# Mutating a minibinder against a t-SNARE coiled-coil protein

A phenylalanine sits amid a long helical surface of the target, where hydrophobic side chains are interspersed with charged ones. The target is a t-SNARE coiled-coil homology domain-containing protein from Bdelloidea, possibly just one domain of it, and the binder is a helical minibinder of 78 residues.

Target sequence: MTTSDHRHSNHHKDLSNVHNVTDNSNSRDAQIDSELLELETALNDIEKAMDKIDSQNSHIQTKLRDLLESNRQMTKEFTDIRRGMTNKFKDVTRDLEQTSGTAHDLAAVTSNTLNKIEHEMTPKNDNKNFK

Starting binder: MSKKTKSIFKIFNIIEKGAKLVLAAAKKGDKEAAKRVLRKMIKKQEKLEKEEENPTLKEAISEIITQLKKILEKEEKQ

Structure prediction before any mutation:
Amino acid sequence: MTTSDHRHSNHHKDLSNVHNVTDNSNSRDAQIDSELLELETALNDIEKAMDKIDSQNSHIQTKLRDLLESNRQMTKEFTDIRRGMTNKFKDVTRDLEQTSGTAHDLAAVTSNTLNKIEHEMTPKNDNKNFK
Amino acid sequence: MSKKTKSIFKIFNIIEKGAKLVLAAAKKGDKEAAKRVLRKMIKKQEKLEKEEENPTLKEAISEIITQLKKILEKEEKQ
Repeated sequence: MTTSDHRHSNHHKDLSNVHNVTDNSNSRDAQIDSELLELETALNDIEKAMDKIDSQNSHIQTKLRDLLESNRQMTKEFTDIRRGMTNKFKDVTRDLEQTSGTAHDLAAVTSNTLNKIEHEMTPKNDNKNFK
Repeated sequence: MSKKTKSIFKIFNIIEKGAKLVLAAAKKGDKEAAKRVLRKMIKKQEKLEKEEENPTLKEAISEIITQLKKILEKEEKQ
């Protein structure tokens, strides 16, 4: 008797006679083995899919990190360029104001341009607690 | 660098370079050179305005062009 045991016969009400052990036991074991193999195959397929998703997530995280680093570098470069341009415009405006005629009139253009557009150069997400 | 930021730098560069040339012309008393610089600044800003897609920047460039043209008209009348 290679199967486990028949400690109870609990299938139909009180007619759970001893099954035809040879036929029912062998057919049931083969069916269970086939169902277990199908389950193992499905679980392996799920595991492969999860591994692929994990690999894709790792790749995405690397690309995101690279984008964040590029953004930080670009933000620093922008801040340096913005500061330099503002200083150049203030210097030119001062020099123009000290003259007369056409050069003096142009001082208003440089000053108005700086005031009007300077706020357009400041990013919305420029956080004062930049880390 | 954003497209908006690049456009802003182009606008500023034209004005800054042009203003320095006008200042140099004024120091020499060369009114014809100052007018030539103003005309060139206007032309360059008109090209930027035509190419600009951002309506806020496009309006800002249009106002700059208007101011430059007023200065040029005043200089042409002496």

Every structure and binding outcome here is computed, not measured.

At the start, binder helix 1 runs along target Phe78, Phe89, Leu106 and Ile117, while helix 3 forms salt bridges with target Asp105 and Lys116. Each round mutates the current lead, the best binder so far.

## Round 1: V22A and K74F

Would the V22A/K74F variant bind the target more weakly than the starting design, or more strongly?

Result: Far more weakly, the prediction says. Binder Val22 originally nestles against target Thr102, Ala103 and Leu106, and binder Lys74 pairs with target Asp105. The variant has no reliable placement. Alanine removes packing surface and phenylalanine removes a charge, so either could be responsible.

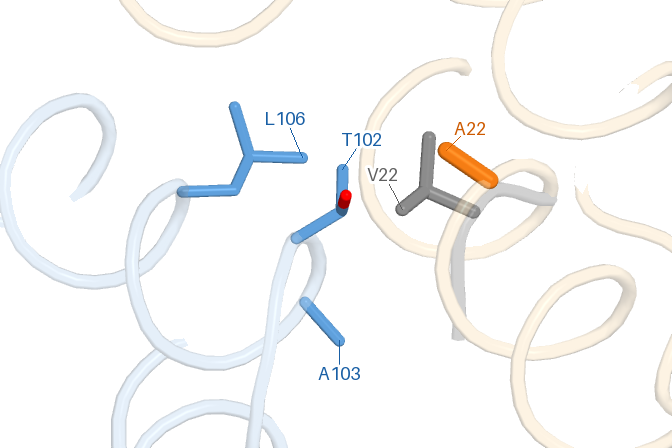
V22A laid onto the earlier pose near target Thr102, Ala103 and Leu106, with the old side chain gray, the new one orange and target residues blue. These views use one predicted model apiece and draw its polar contacts as dashes; the text counts only contacts that most of the models share.

## Round 2: T5W and I8M

Do T5W and I8M compromise recognition of the target?

Result: No, predicted recognition is about the same. Binder Trp5 keeps threonine's contact with target Phe78 and adds Arg82 and Met121. Binder Met8, like isoleucine, meets target Ile117, Glu120 and Met121. The binder shifts and its Phe9 leaves target Phe78, so gains and losses may cancel. The starting design remains the current lead.

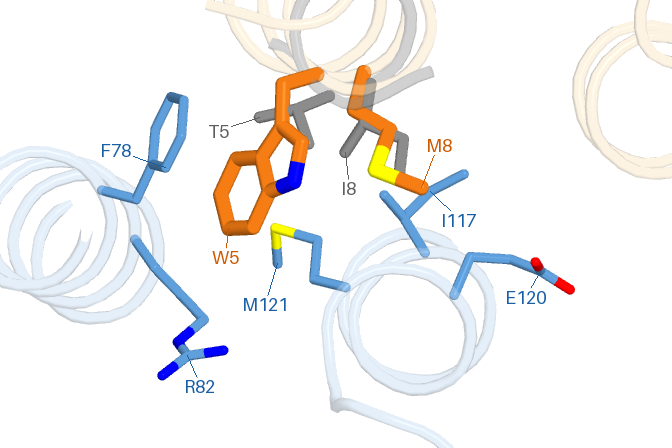
T5W and I8M with target Phe78, Arg82, Ile117, Glu120 and Met121.

## Round 3: A34E

What happens to binding if we go with A34E?

Result: Predicted binding gets much weaker. Binder Ala34, in helix 2, has no consistent target contact, and the variant finds no dependable pose. Contacts do not explain this, though a longer, charged side chain may be hard to accommodate there.

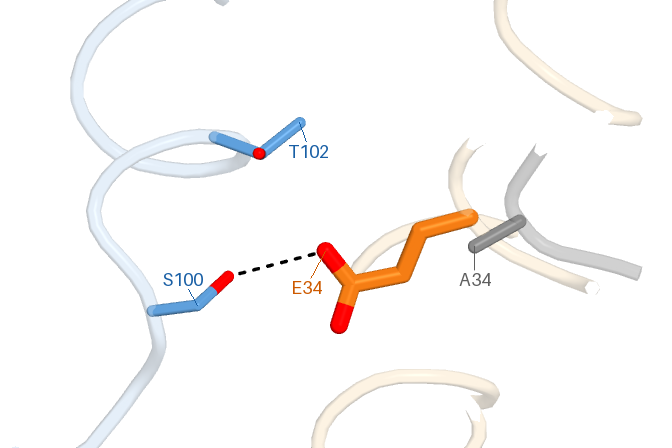
A34E with target Ser100 and Thr102.

## Round 4: T5W and F9L

How does the T5W/F9L variant fare compared with the current lead?

Result: It fares better in the prediction and becomes the current lead. Binder Trp5 spreads over target Phe78, Ile81, Arg82 and Met121, where threonine reaches only Phe78. At binder position 9, phenylalanine's packing against target Phe78, Ile81, Met85 and Met121 gives way to a leucine that just grazes Ile81 and Met85. Binder Leu57 also gains target Glu120. The smaller leucine may make room for its neighbor, but neither mutation is tested alone.

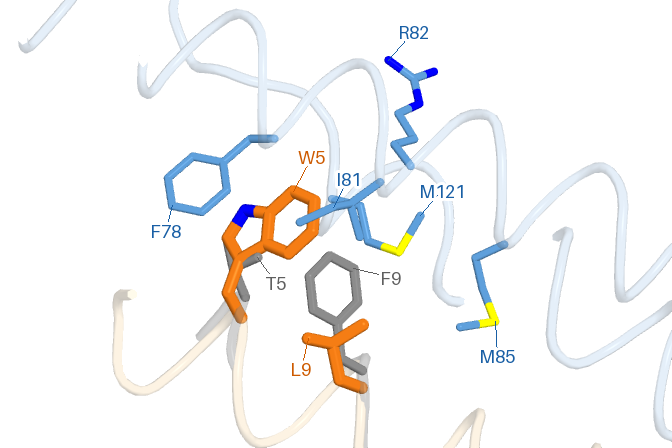
T5W and F9L with target Phe78, Ile81, Arg82, Met85 and Met121.

## Round 5: W5S and L57I

Would W5S with L57I weaken binding or strengthen it?

Result: It is expected to weaken it greatly. In the current lead, binder Trp5 covers the patch around target Phe78, and binder Leu57 rests on target Glu120. The variant cannot be placed with confidence. A polar serine may suit that oily patch poorly, or isoleucine's branching may disturb helix 3.

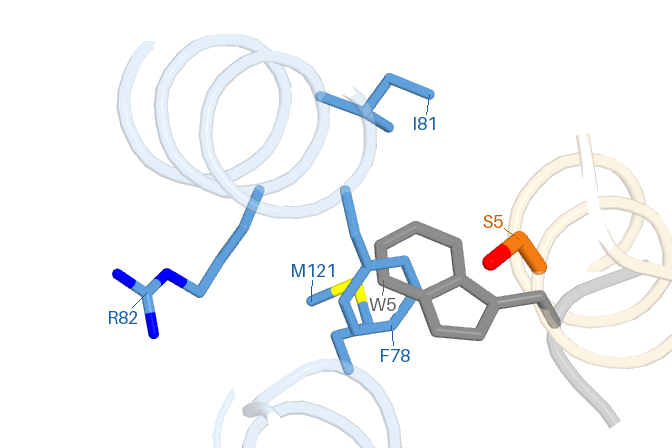
W5S with target Phe78, Ile81, Arg82 and Met121.

## Round 6: I8R and E63Y

Do I8R and E63Y compromise recognition?

Result: Yes, modelled recognition is severely compromised. Binder Ile8 lies against target Ile117, Glu120 and Met121, and binder Glu63 forms a salt bridge with target Lys116. No convincing pose emerges after mutation. Arginine brings charge to a largely hydrophobic patch and tyrosine cannot keep the salt bridge, both plausible costs.

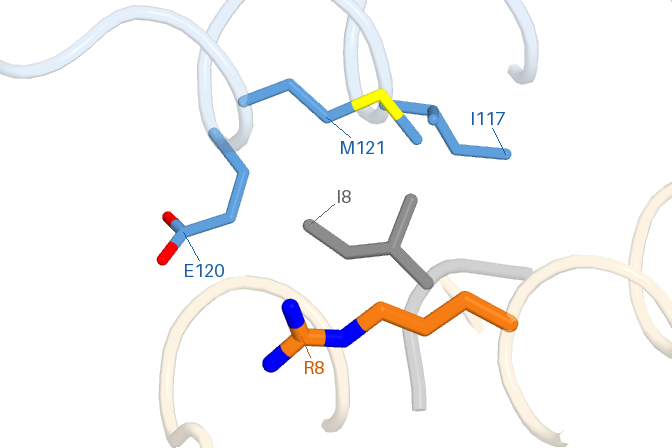
I8R with target Ile117, Glu120 and Met121.

## Round 7: A19Y and V22Q

What happens to binding with A19Y and V22Q?

Result: Computed binding falls sharply. Binder Ala19 and Val22, a helical turn apart, both touch target Leu106. The variant has no trustworthy pose, perhaps because tyrosine crowds this spot or because glutamine puts a polar amide against the leucine.

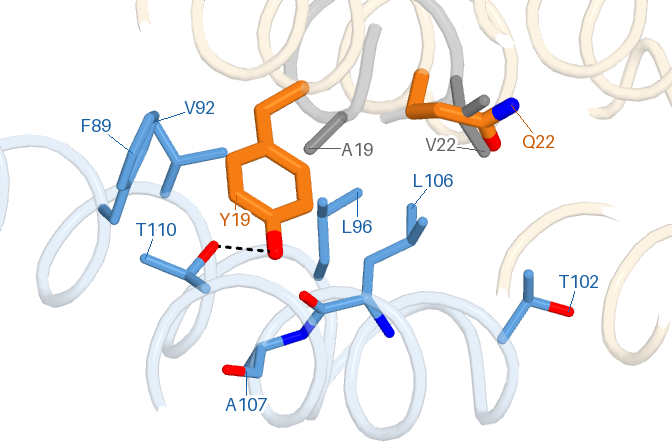
A19Y and V22Q with target residues including Phe89, Leu96, Thr102 and Leu106.

## Round 8: L57R and I71M

How does the L57R/I71M variant compare with the current lead?

Result: It is predicted to fare far worse. In helix 3, binder Leu57 contacts target Glu120, and binder Ile71 contacts target Asp105 and Leu106. Arginine could in principle pair with the glutamate, but no reliable complex supports that. Either longer, more flexible replacement may spoil compact packing.

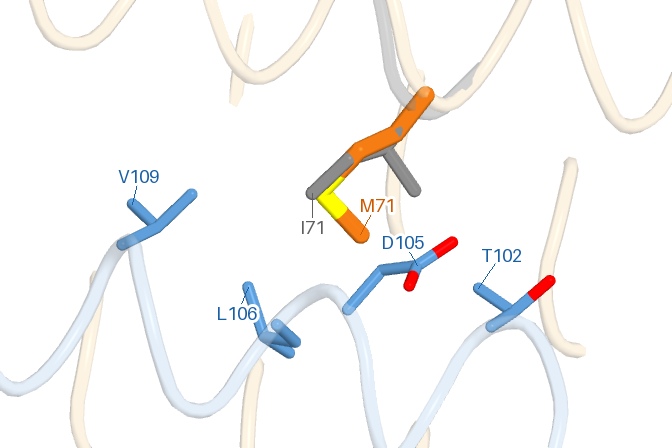
I71M with target Thr102, Asp105, Leu106 and Val109.

## Round 9: A19E and V22L

Would the A19E/V22L variant bind more weakly or more strongly?

Result: Much more weakly, according to the prediction. Binder Ala19 and Val22 offer target Leu106 small nonpolar side chains, and replacing them leaves the pose uncertain. Glutamate may bury a charge, while leucine, though hydrophobic, may be too long for valine's place.

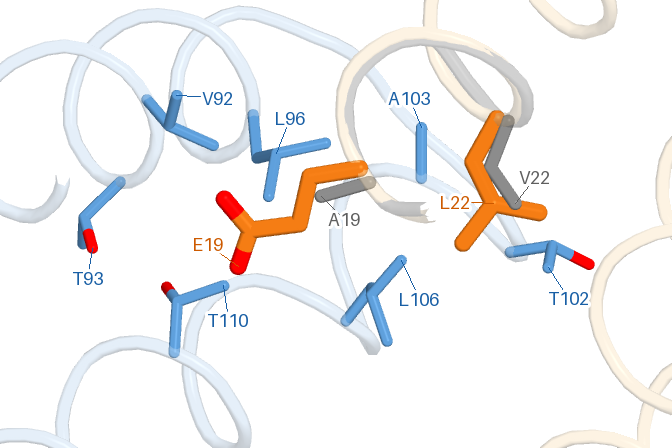
A19E and V22L laid onto the earlier pose, with target residues including Val92, Leu96, Ala103 and Leu106.

## Round 10: E16V and K74Y

Does recognition suffer with E16V and K74Y?

Result: Yes, predicted recognition suffers. Binder Glu16 reaches target Lys88 and Phe89, whereas valine reaches only Phe89. Binder Tyr74 merely brushes target Asp105, where lysine makes a salt bridge. Binder Ile11 and Phe12 also lose target Ile117 and Leu114, respectively. Lost charge pairing and thinner packing may both contribute.

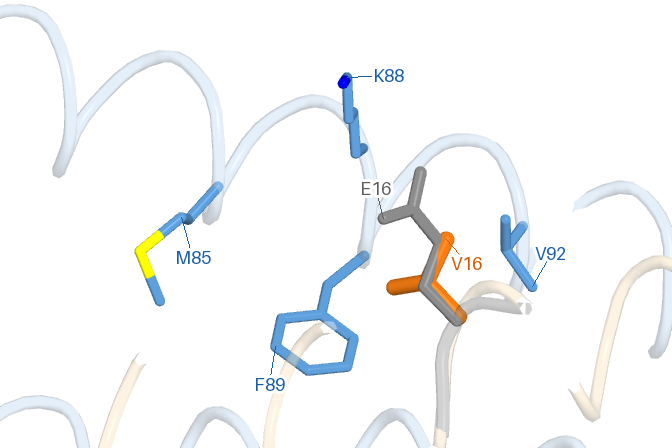
E16V with target Met85, Lys88, Phe89 and Val92.

## Round 11: F12Y and A60K

What happens to binding if we go with F12Y and A60K?

Result: Predicted binding improves, and both mutations join the current lead. Binder Tyr12 keeps phenylalanine's contacts with target Phe89, Thr113, Ile117 and Met121 but drops Met85 and Leu114. At binder position 60, an alanine that skims target Ile117 becomes a lysine salt-bridged to target Glu120. The binder shifts, its Lys4 giving up that glutamate and its Trp5 leaving target Arg82. The new charge pair may help, but the two mutations' effects cannot be separated.

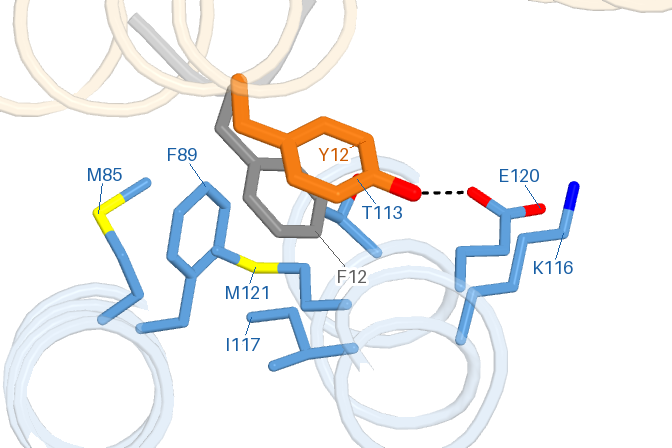
F12Y with target residues including Met85, Phe89, Thr113, Ile117 and Met121.

## Round 12: V22I

Briefly, how does the V22I variant fare against the target?

Result: It fares far worse than the current lead in the prediction. Binder Ile22 touches target Thr102, Ala103 and Leu106, just as valine does, but the pose moves. Binder Ala19 loses target Leu106, and the salt bridge to target Glu120 passes from binder Lys60 to Lys4. This suggests a fit too snug for even one extra carbon.

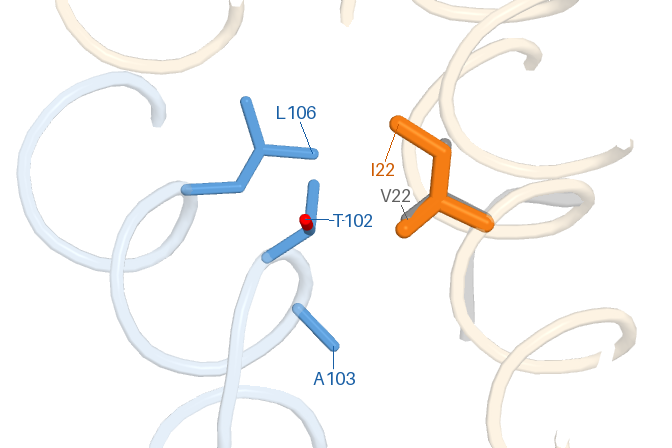
V22I with target Thr102, Ala103 and Leu106.

## Round 13: T56S

Would the T56S variant bind more weakly than the current lead, or more strongly?

Result: More weakly, as modelled. Binder Thr56, in helix 3, has no persistent target contact, while serine hydrogen-bonds to target Glu120. Binder Lys4 also engages that glutamate as the pose shifts. These gains do not explain the decline; threonine's methyl group may support the binder's local shape.

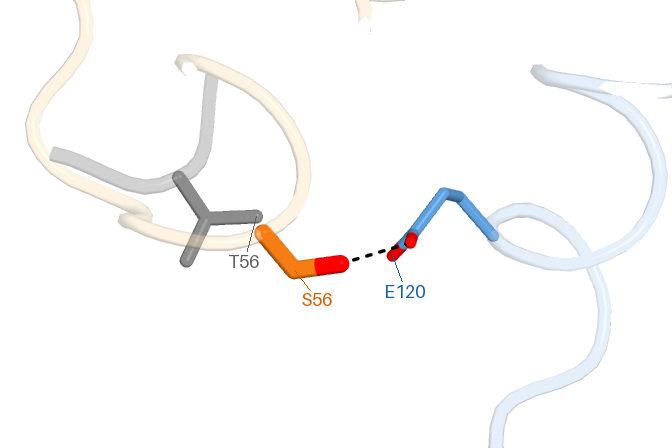
T56S with target Glu120.

## Round 14: W5A

Does W5A compromise recognition of the target?

Result: No, predicted recognition improves, and this variant becomes the current lead. Binder Trp5 lies against target Phe78, Met121 and Pro123, whereas alanine sits against Glu77 and Phe78. The binder resettles so that its Met1 touches target Glu77 and its Ser2 hydrogen-bonds to it, although binder Lys60 loses its salt bridge to target Glu120. A small nonpolar side chain may let the binder's N-terminus approach more closely.

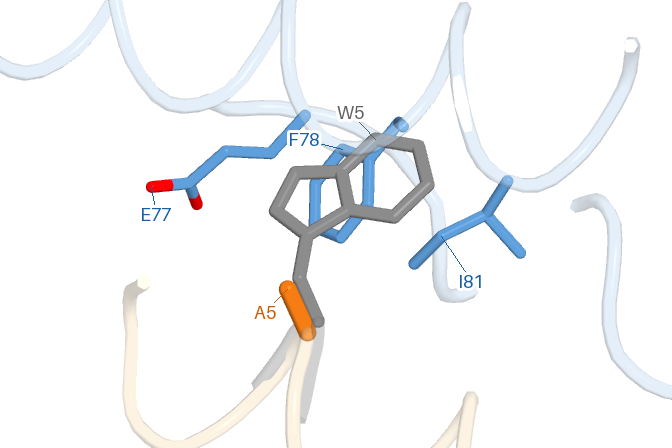
W5A, with the old binder laid onto the new pose, near target Glu77, Phe78 and Ile81.

## Round 15: V22I and T56S

What happens to binding when V22I and T56S come together?

Result: Expected binding gets far weaker. Binder Val22 still meets target Thr102, Ala103 and Leu106, and binder Thr56 now hydrogen-bonds to target Glu120. The variant has no credible pose, in keeping with the cost of each mutation alone in the previous lead.

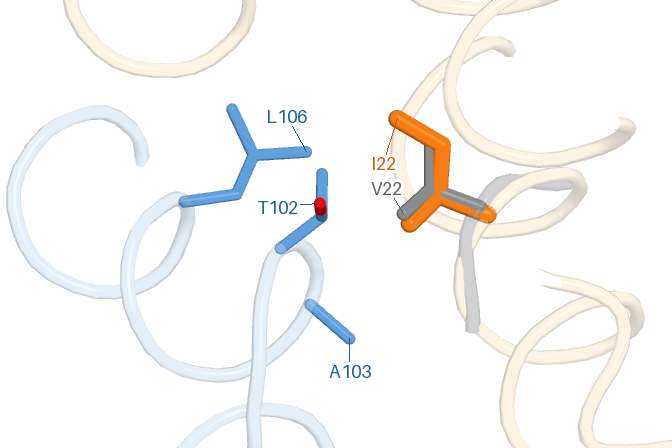
V22I laid onto the earlier pose, with target Thr102, Ala103 and Leu106.

## Round 16: V37I and K43S

How does the V37I/K43S variant fare beside the current lead?

Result: Its computed binding is far worse. Neither helix 2 position contacts the target consistently, before or after. Yet binder Ala5 loses target Glu77, and binder Thr56 loses its hydrogen bond to target Glu120. The effect seems indirect, perhaps through altered packing or stability of the binder's helices.

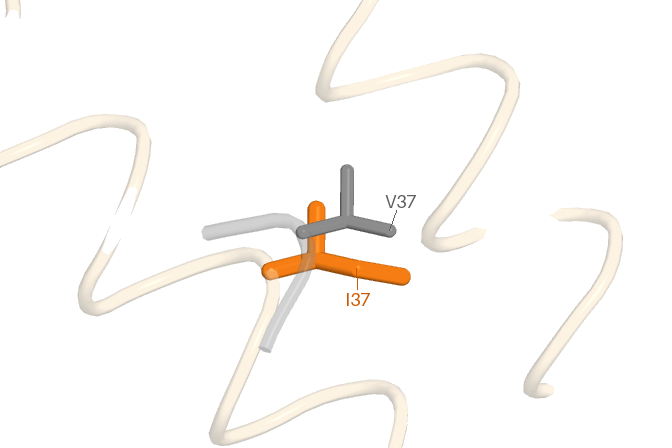
V37I, with no target residue close enough to be drawn.

## Round 17: T56S and K70E

Would T56S with K70E give weaker binding or stronger?

Result: Far weaker binding is predicted. Binder Thr56 hydrogen-bonds to target Glu120, while binder Lys70 has no regular target partner. The variant's placement is unresolved. Serine may again be costly, and reversing a charge on helix 3 could add to that.

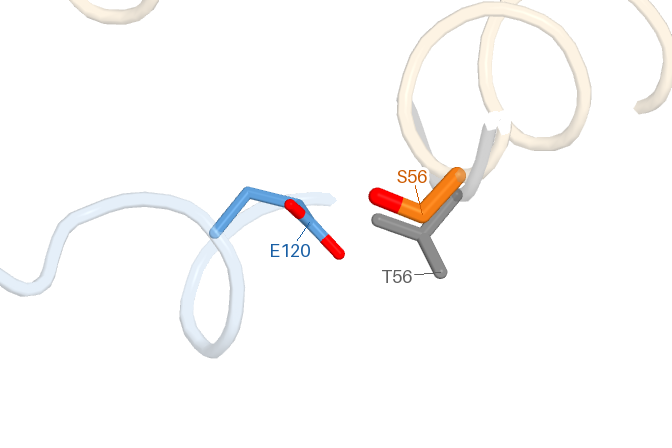
T56S laid onto the earlier pose, with target Glu120.

## Round 18: K43S and T56S

Do K43S and T56S compromise recognition?

Result: Yes, predicted recognition is badly compromised. Binder Lys43 makes no lasting target contact, and binder Thr56 bonds to target Glu120. The variant's pose is too uncertain to reveal new contacts. Serine favors helices less than lysine does, which might compound the cost of T56S.

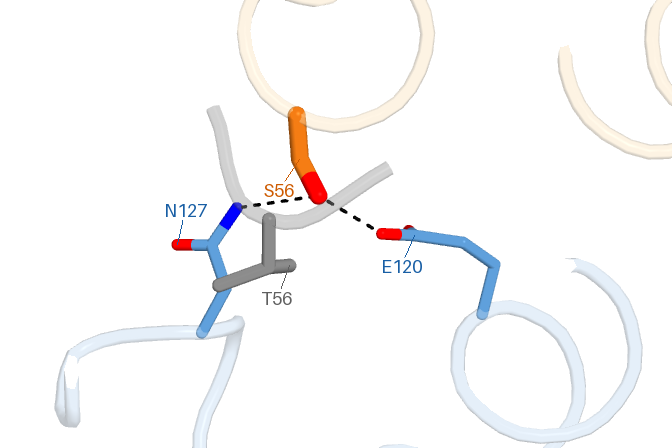
T56S with target Glu120 and Asn127.

## The final design

The best design comes from round 14 and carries T5A, F9L, F12Y and A60K relative to the start. It is predicted to bind far better than the starting binder, with a confidently modelled interface.

Final binder: MSKKAKSILKIYNIIEKGAKLVLAAAKKGDKEAAKRVLRKMIKKQEKLEKEEENPTLKEKISEIITQLKKILEKEEKQ

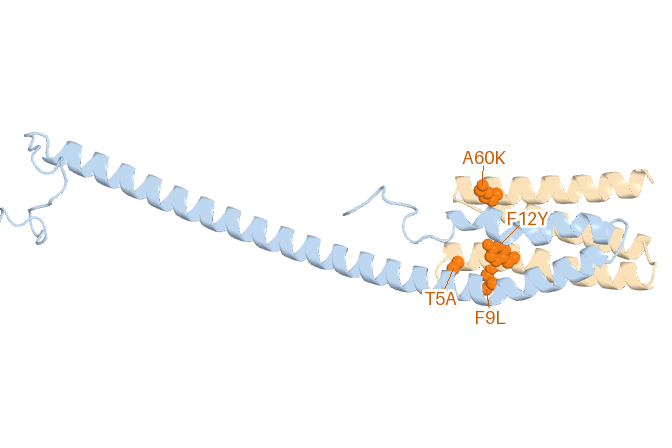
The whole final complex, with the target pale blue, the binder pale orange and the side chains that differ from the start as orange spheres.

## What this target wants from a binder

The predictions favor a largely hydrophobic stripe along binder helix 1. At its center, aromatic Tyr12 reaches target Ile81, Met85, Phe89, Thr113, Leu114, Ile117 and Met121 in the final pose, flanked by aliphatic binder residues Ile8, Leu9, Ile11 and Ile15. At binder position 5, alanine outperforms tryptophan in the later background, with the N-terminus engaging target Glu77.

Near target Leu106, the favored binder residues are the compact Ala19 and Val22. Every variant replacing Val22 is predicted to bind far worse, although only isoleucine is tested alone.

On helix 3, the favored design pairs binder Glu63 with target Lys116 and binder Lys74 with target Asp105. Binder Thr56 hydrogen-bonds to target Glu120, whose salt bridge comes from binder Lys4, while binder Lys60 ends up against target Lys116. Binder Leu57 and Ile71 supply aliphatic packing.

The predictions argue against serine at binder position 56 and, less certainly because the mutations are paired, against charge at positions 8 and 19 or aromatics in place of the salt bridges at 63 and 74. They also favor leaving helix 2 as it is, since mutations there can be costly without any consistent target contact.